Client: The target is the response regulator NasT from Alphaproteobacteria, possibly just one domain of it.

Its sequence: MALRILVAEHDHVTACDLCDTVAEAGYEVEGPHDGITTTIEACQSLRPDLVILDIALSDGMGHELAQRLLDDNVPVILHSERDAVPDVAARFPRATTLAKPCPPADLLGAVSRVLMPA

The starting minibinder, of 93 residues: MSAEERFERALRLLERFREQVEGEEGLRLVEALLEVLERGGRSGIRAALHYFYELREAAQAAGRPLPPGFAEVYRLFRREWWYVQMEEAEAER

What is the site like?

Consultant: It combines an acidic helix, carrying target D17, D20 and E24, with nonpolar surface at V13 and from P101 to P104. Binder helices 3 and 4 face it. All structures and binding changes here are computed predictions, with no laboratory measurement behind them. Each step is compared with the reference, the best design so far.

Client: Take R46D and R56P in helix 3. R46 forms a salt bridge with target D11 and touches V13; R56 pairs with target D20.

Consultant: Predicted affinity decreases sharply, and no reliable pose emerges. Both positive charges go, and proline probably disturbs the helix.

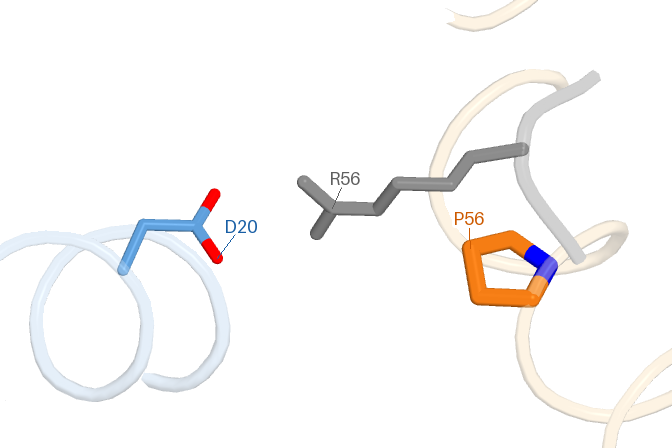
R56P overlaid on the earlier pose near target D20, with the old side chain gray, the new one orange and the target blue. In every panel, a dashed line is a polar contact in that particular model; the text goes by what most predictions agree on, which may be fewer bonds.

Client: What about A89Y and E92D in helix 4? A89 touches target P101 and makes a backbone hydrogen bond to target R82, which also pairs with E92.

Consultant: Computed binding is essentially unchanged, so the reference stays. Y89 rests against both target residues, while the shorter D92 loses the salt bridge, which may matter little.

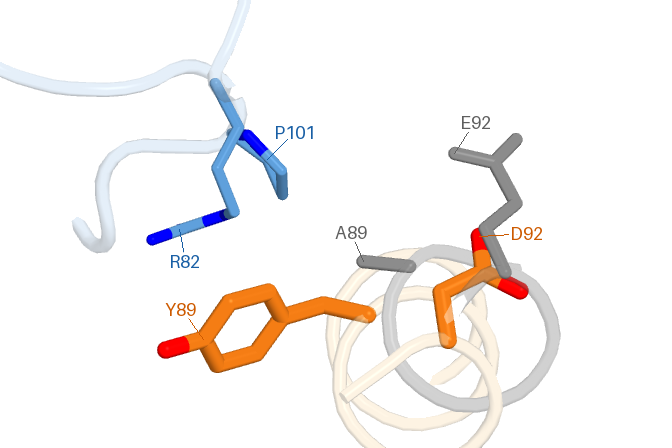
A89Y and E92D with target R82 and P101.

Client: And E57L with E92G? E57, in helix 3, grazes target H12, and E92 pairs with target R82.

Consultant: The variant ranks about level and is not kept. Neither replacement holds a target contact, again suggesting that the E92 bridge is dispensable.

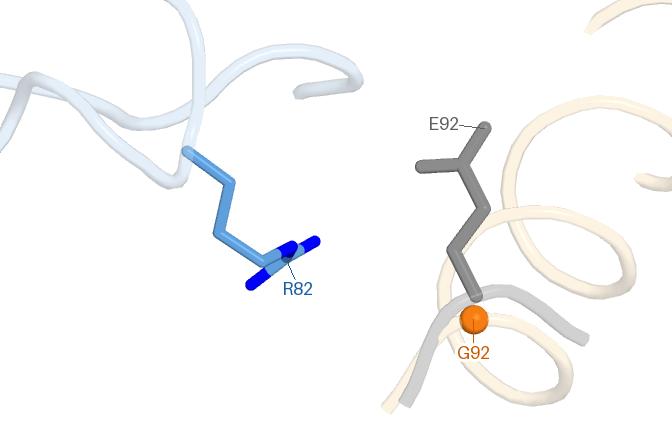
E92G with target R82.

Client: How do R56K and W82V fare? R56 pairs with target D20; W82, in helix 4, covers target P101 through P104.

Consultant: They rank lower, with the binder's placement uncertain. Valine probably covers the prolines poorly, and lysine keeps arginine's charge without its hydrogen-bonding geometry. Either could be responsible.

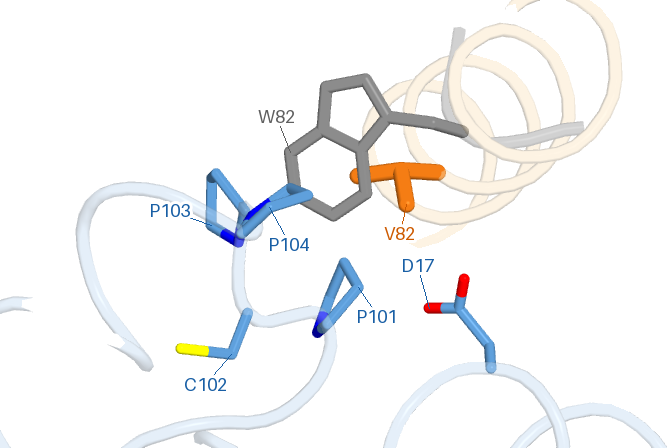
W82V with target D17 and P101 through P104.

Client: What of R46E and E57T? R46 contacts target D11 and V13, and E57 brushes target H12.

Consultant: Computed binding goes up, and both enter the reference. E46 sits near the like-charged target D11, and T57 has no lasting contact, so the contacts do not explain the gain.

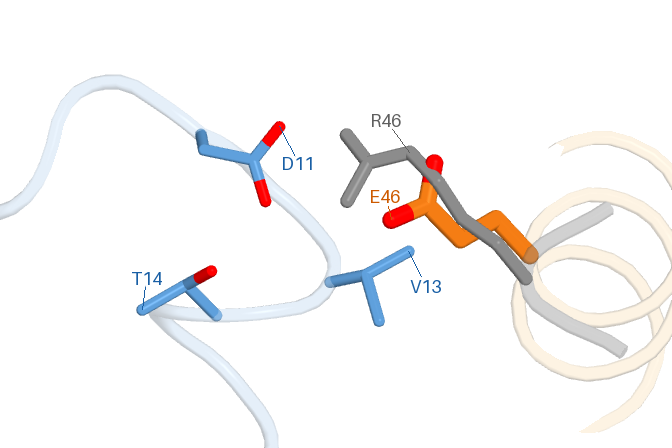
R46E with target D11, V13 and T14.

Client: Then E46W and R56N, replacing the glutamate near target D11 and the arginine paired with target D20?

Consultant: That is computed to be strongly unfavorable and gives no dependable pose. Short, neutral asparagine cannot form the salt bridge, and tryptophan may fit poorly.

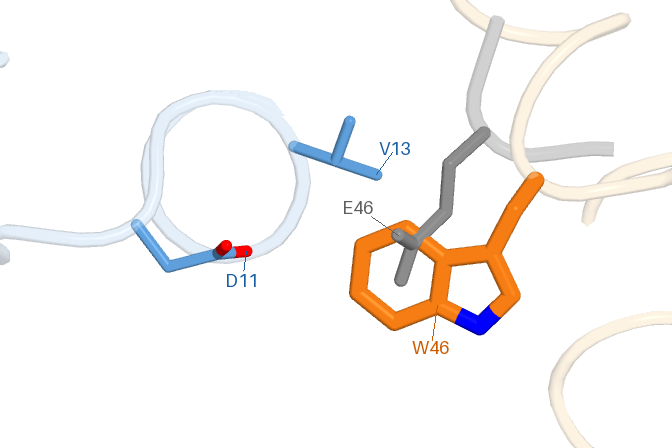
E46W overlaid on the earlier pose near target D11 and V13.

Client: How about E46F and Q85L? E46 lies near target D11, and Q85, in helix 4, leans on target P101.

Consultant: The pair ranks far lower, with no clear docking arrangement. Both positions may prefer polar side chains, but their effects cannot be separated.

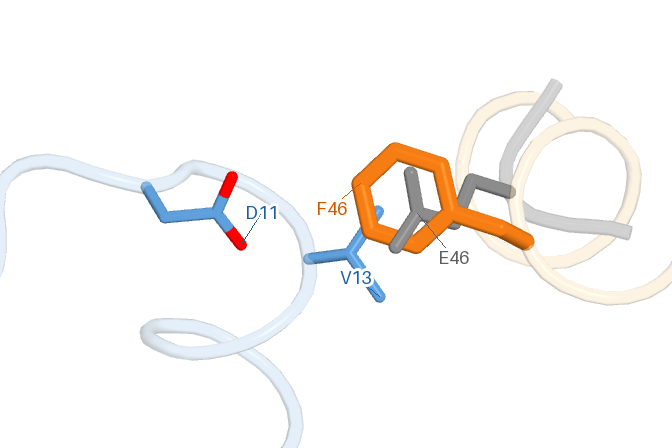
E46F with target D11 and V13.

Client: Consider W81A and A89Y in helix 4. W81 lies across target V13, T14 and D17; A89 touches target P101.

Consultant: Computed binding goes down steeply, and the pose is unresolved. A89Y is tolerated in the earlier pairing, so losing the broad tryptophan ring is the likelier cause.

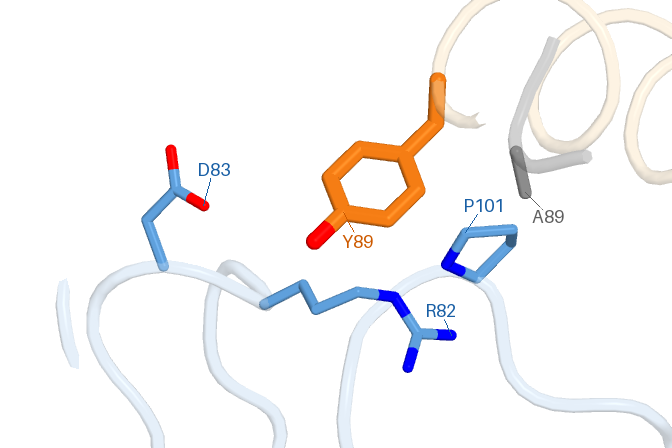
A89Y with target R82, D83 and P101.

Client: What happens with L33A in helix 2 and F52I in helix 3? Neither original residue has a steady target contact.

Consultant: Predicted affinity increases, and both mutations carry forward. Neither new residue engages the target either. Altered packing within the binder might help, but the contacts offer no explanation.

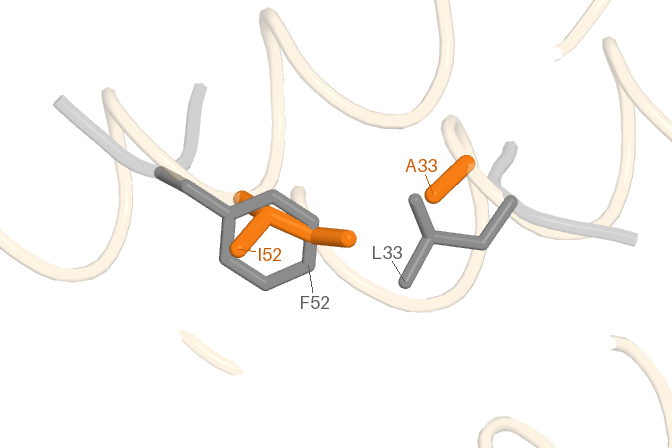
L33A and F52I with the old binder overlaid, and no target residue near enough to draw.

Client: And R56G with Q85I? R56 pairs with target D20, while Q85 now only skims target P101.

Consultant: This step is far inferior by the score and lacks a trustworthy pose. Glycine removes the bridge and may loosen helix 3, though isoleucine could contribute too.

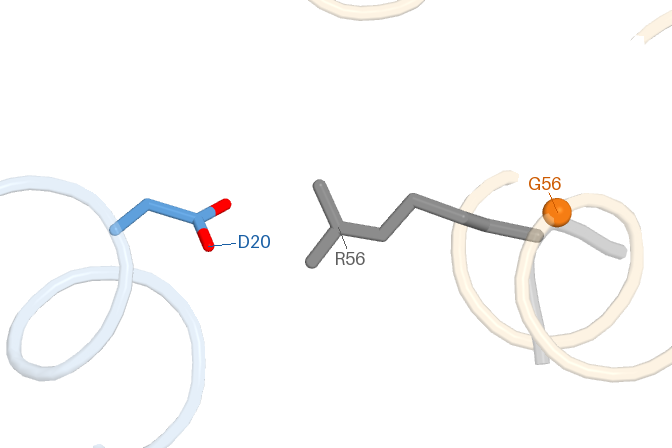
R56G overlaid on the earlier pose near target D20.

Client: What about L49S and R78Y? L49, in helix 3, touches target V13. R78, in helix 4, bridges target D17 and E24 and hydrogen-bonds to T21 and the D17 backbone.

Consultant: Predicted affinity decreases greatly, and placement is uncertain. Tyrosine presumably cannot sustain that charged network, while serine offers the valine little nonpolar surface.

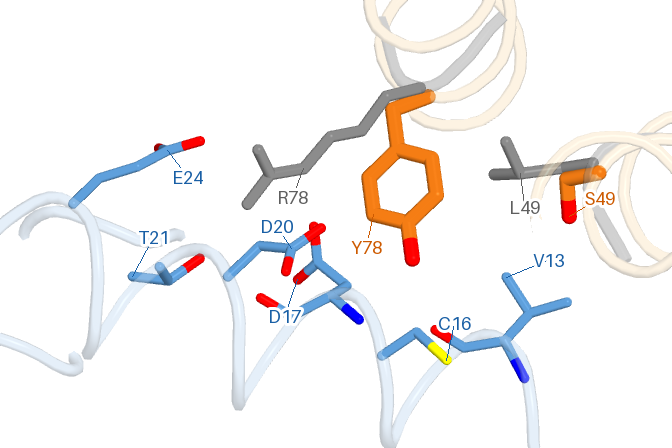
R78Y and L49S overlaid on the earlier pose near target V13, D17, T21 and E24.

Client: Suppose Y53R accompanies R78N. Y53, in helix 3, rests on target V13 and C16; R78 holds target D17, T21 and E24.

Consultant: The variant ranks much lower, without a convincing pose. An arginine facing nonpolar surface seems no substitute for one among the acids.

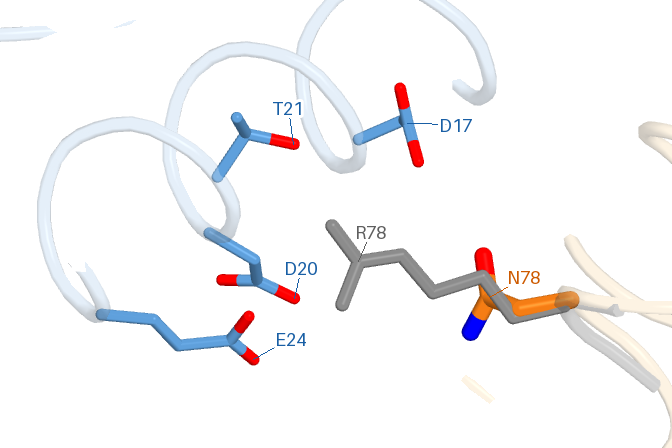
R78N overlaid on the earlier pose near target D17, D20, T21 and E24.

Client: How do E54L and T57E do? Neither helix 3 position currently keeps a target contact.

Consultant: They are superior by the score and join the reference. L54 packs against target H12, the restored E57 hydrogen-bonds to it, and binder Y53 now touches it too. Surrounding the histidine probably helps, though neither mutation can take sole credit.

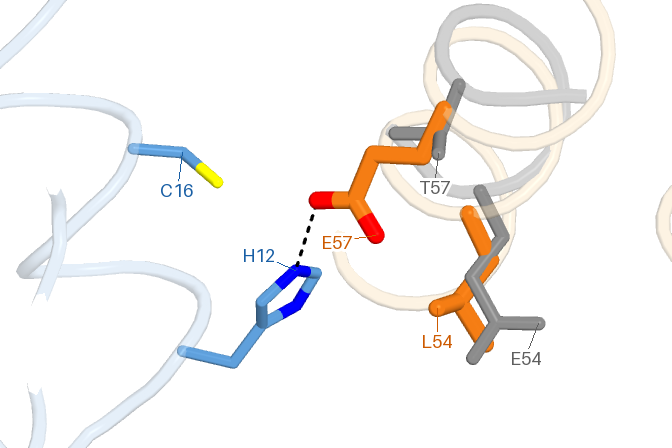
E54L and T57E with target H12 and C16.

Client: And R78N with Q85N? R78 links target D17, T21 and E24, and Q85 meets target P101.

Consultant: Computed binding goes down a long way, leaving no well-defined pose. Both side chains shorten, and losing arginine's charge is plausibly the larger cost.

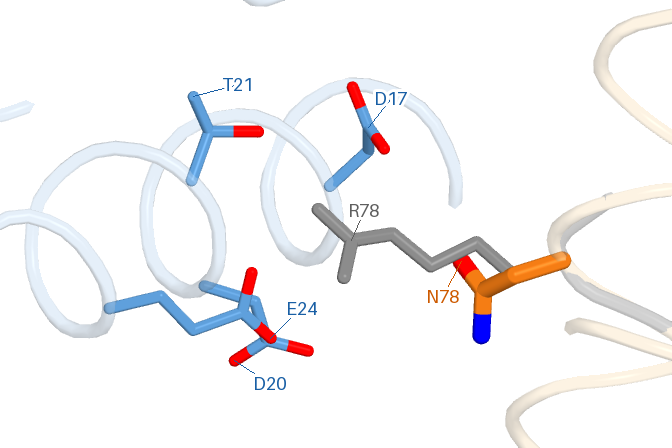
R78N superimposed on the earlier pose beside target D17, D20, T21 and E24.

Client: What of R56Y and W82I? R56 pairs with target D20; W82 covers target P101 through P104 and now hydrogen-bonds to D17.

Consultant: The combination is computed to be highly unfavorable. The binder sits differently: Y56 touches target L3 and Y27 and hydrogen-bonds to the L3 backbone, while I82 meets target N73. The original pair likely helps fix the orientation.

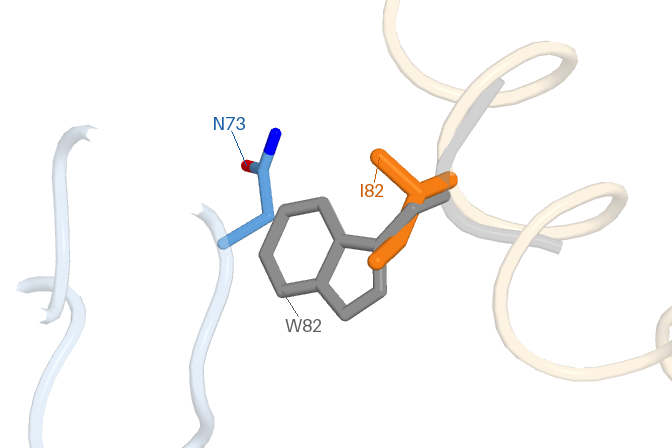
W82I near target N73, with the old binder overlaid.

Client: Then R78M and A89V? R78 engages target D17, T21 and E24, and A89 touches target P101.

Consultant: They rank far lower, with no credible placement. Methionine is long but uncharged, suggesting that reach alone is insufficient, although valine may also hurt.

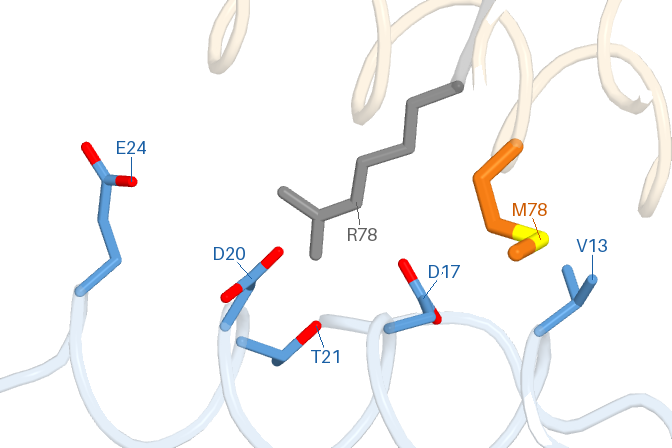
R78M with target D17, D20, T21 and E24.

Client: How about E57N and W81Y? E57 hydrogen-bonds to target H12, and W81 spans target V13, T14 and D17.

Consultant: Predicted affinity decreases substantially. N57 scarcely reaches target H12, and Y81 retains only target V13. Both replacements appear too small to preserve those contacts.

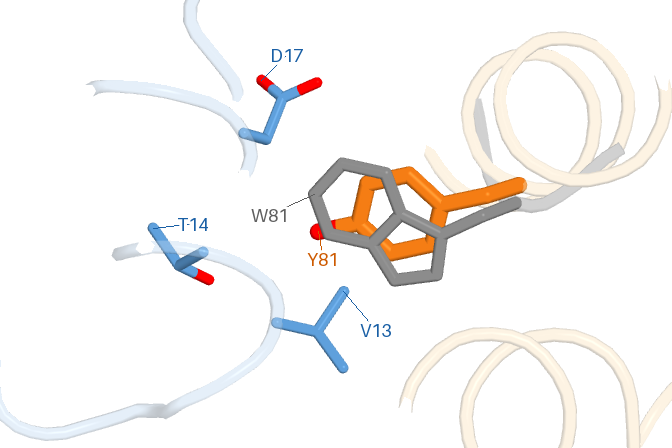
W81Y with target V13, T14 and D17.

Client: Which design ranks highest overall?

Consultant: The one carrying L33A, R46E, F52I and E54L, with position 57 back to glutamate. It ranks far above the start, and its interface is confidently predicted.

Its sequence: MSAEERFERALRLLERFREQVEGEEGLRLVEAALEVLERGGRSGIEAALHYIYLLREAAQAAGRPLPPGFAEVYRLFRREWWYVQMEEAEAER

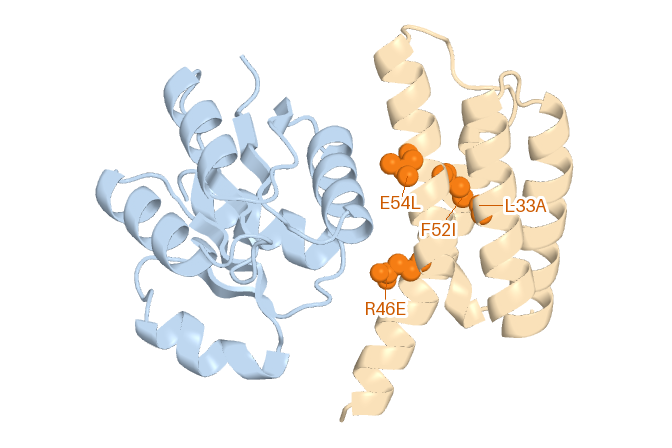
The final complex, with the target pale blue, the binder pale orange and side chains differing from the start as orange spheres.

Client: What does this target want from a binder?

Consultant: The predictions favor arginines at binder positions 56 and 78, facing target D20 and the D17, T21 and E24 cluster. They favor tryptophans at 81 and 82, covering target V13 and the proline-rich patch, with binder L49 and Y53 adding nonpolar packing. Around target H12, they favor leucine at 54 together with a hydrogen-bonding glutamate at 57.

Binder positions 46 and 85 appear best left polar, while 92 looks permissive. The changes to avoid are replacing those arginines, shrinking those tryptophans, and putting proline or glycine at 56. Because the mutations come in pairs, each single-position preference remains an inference.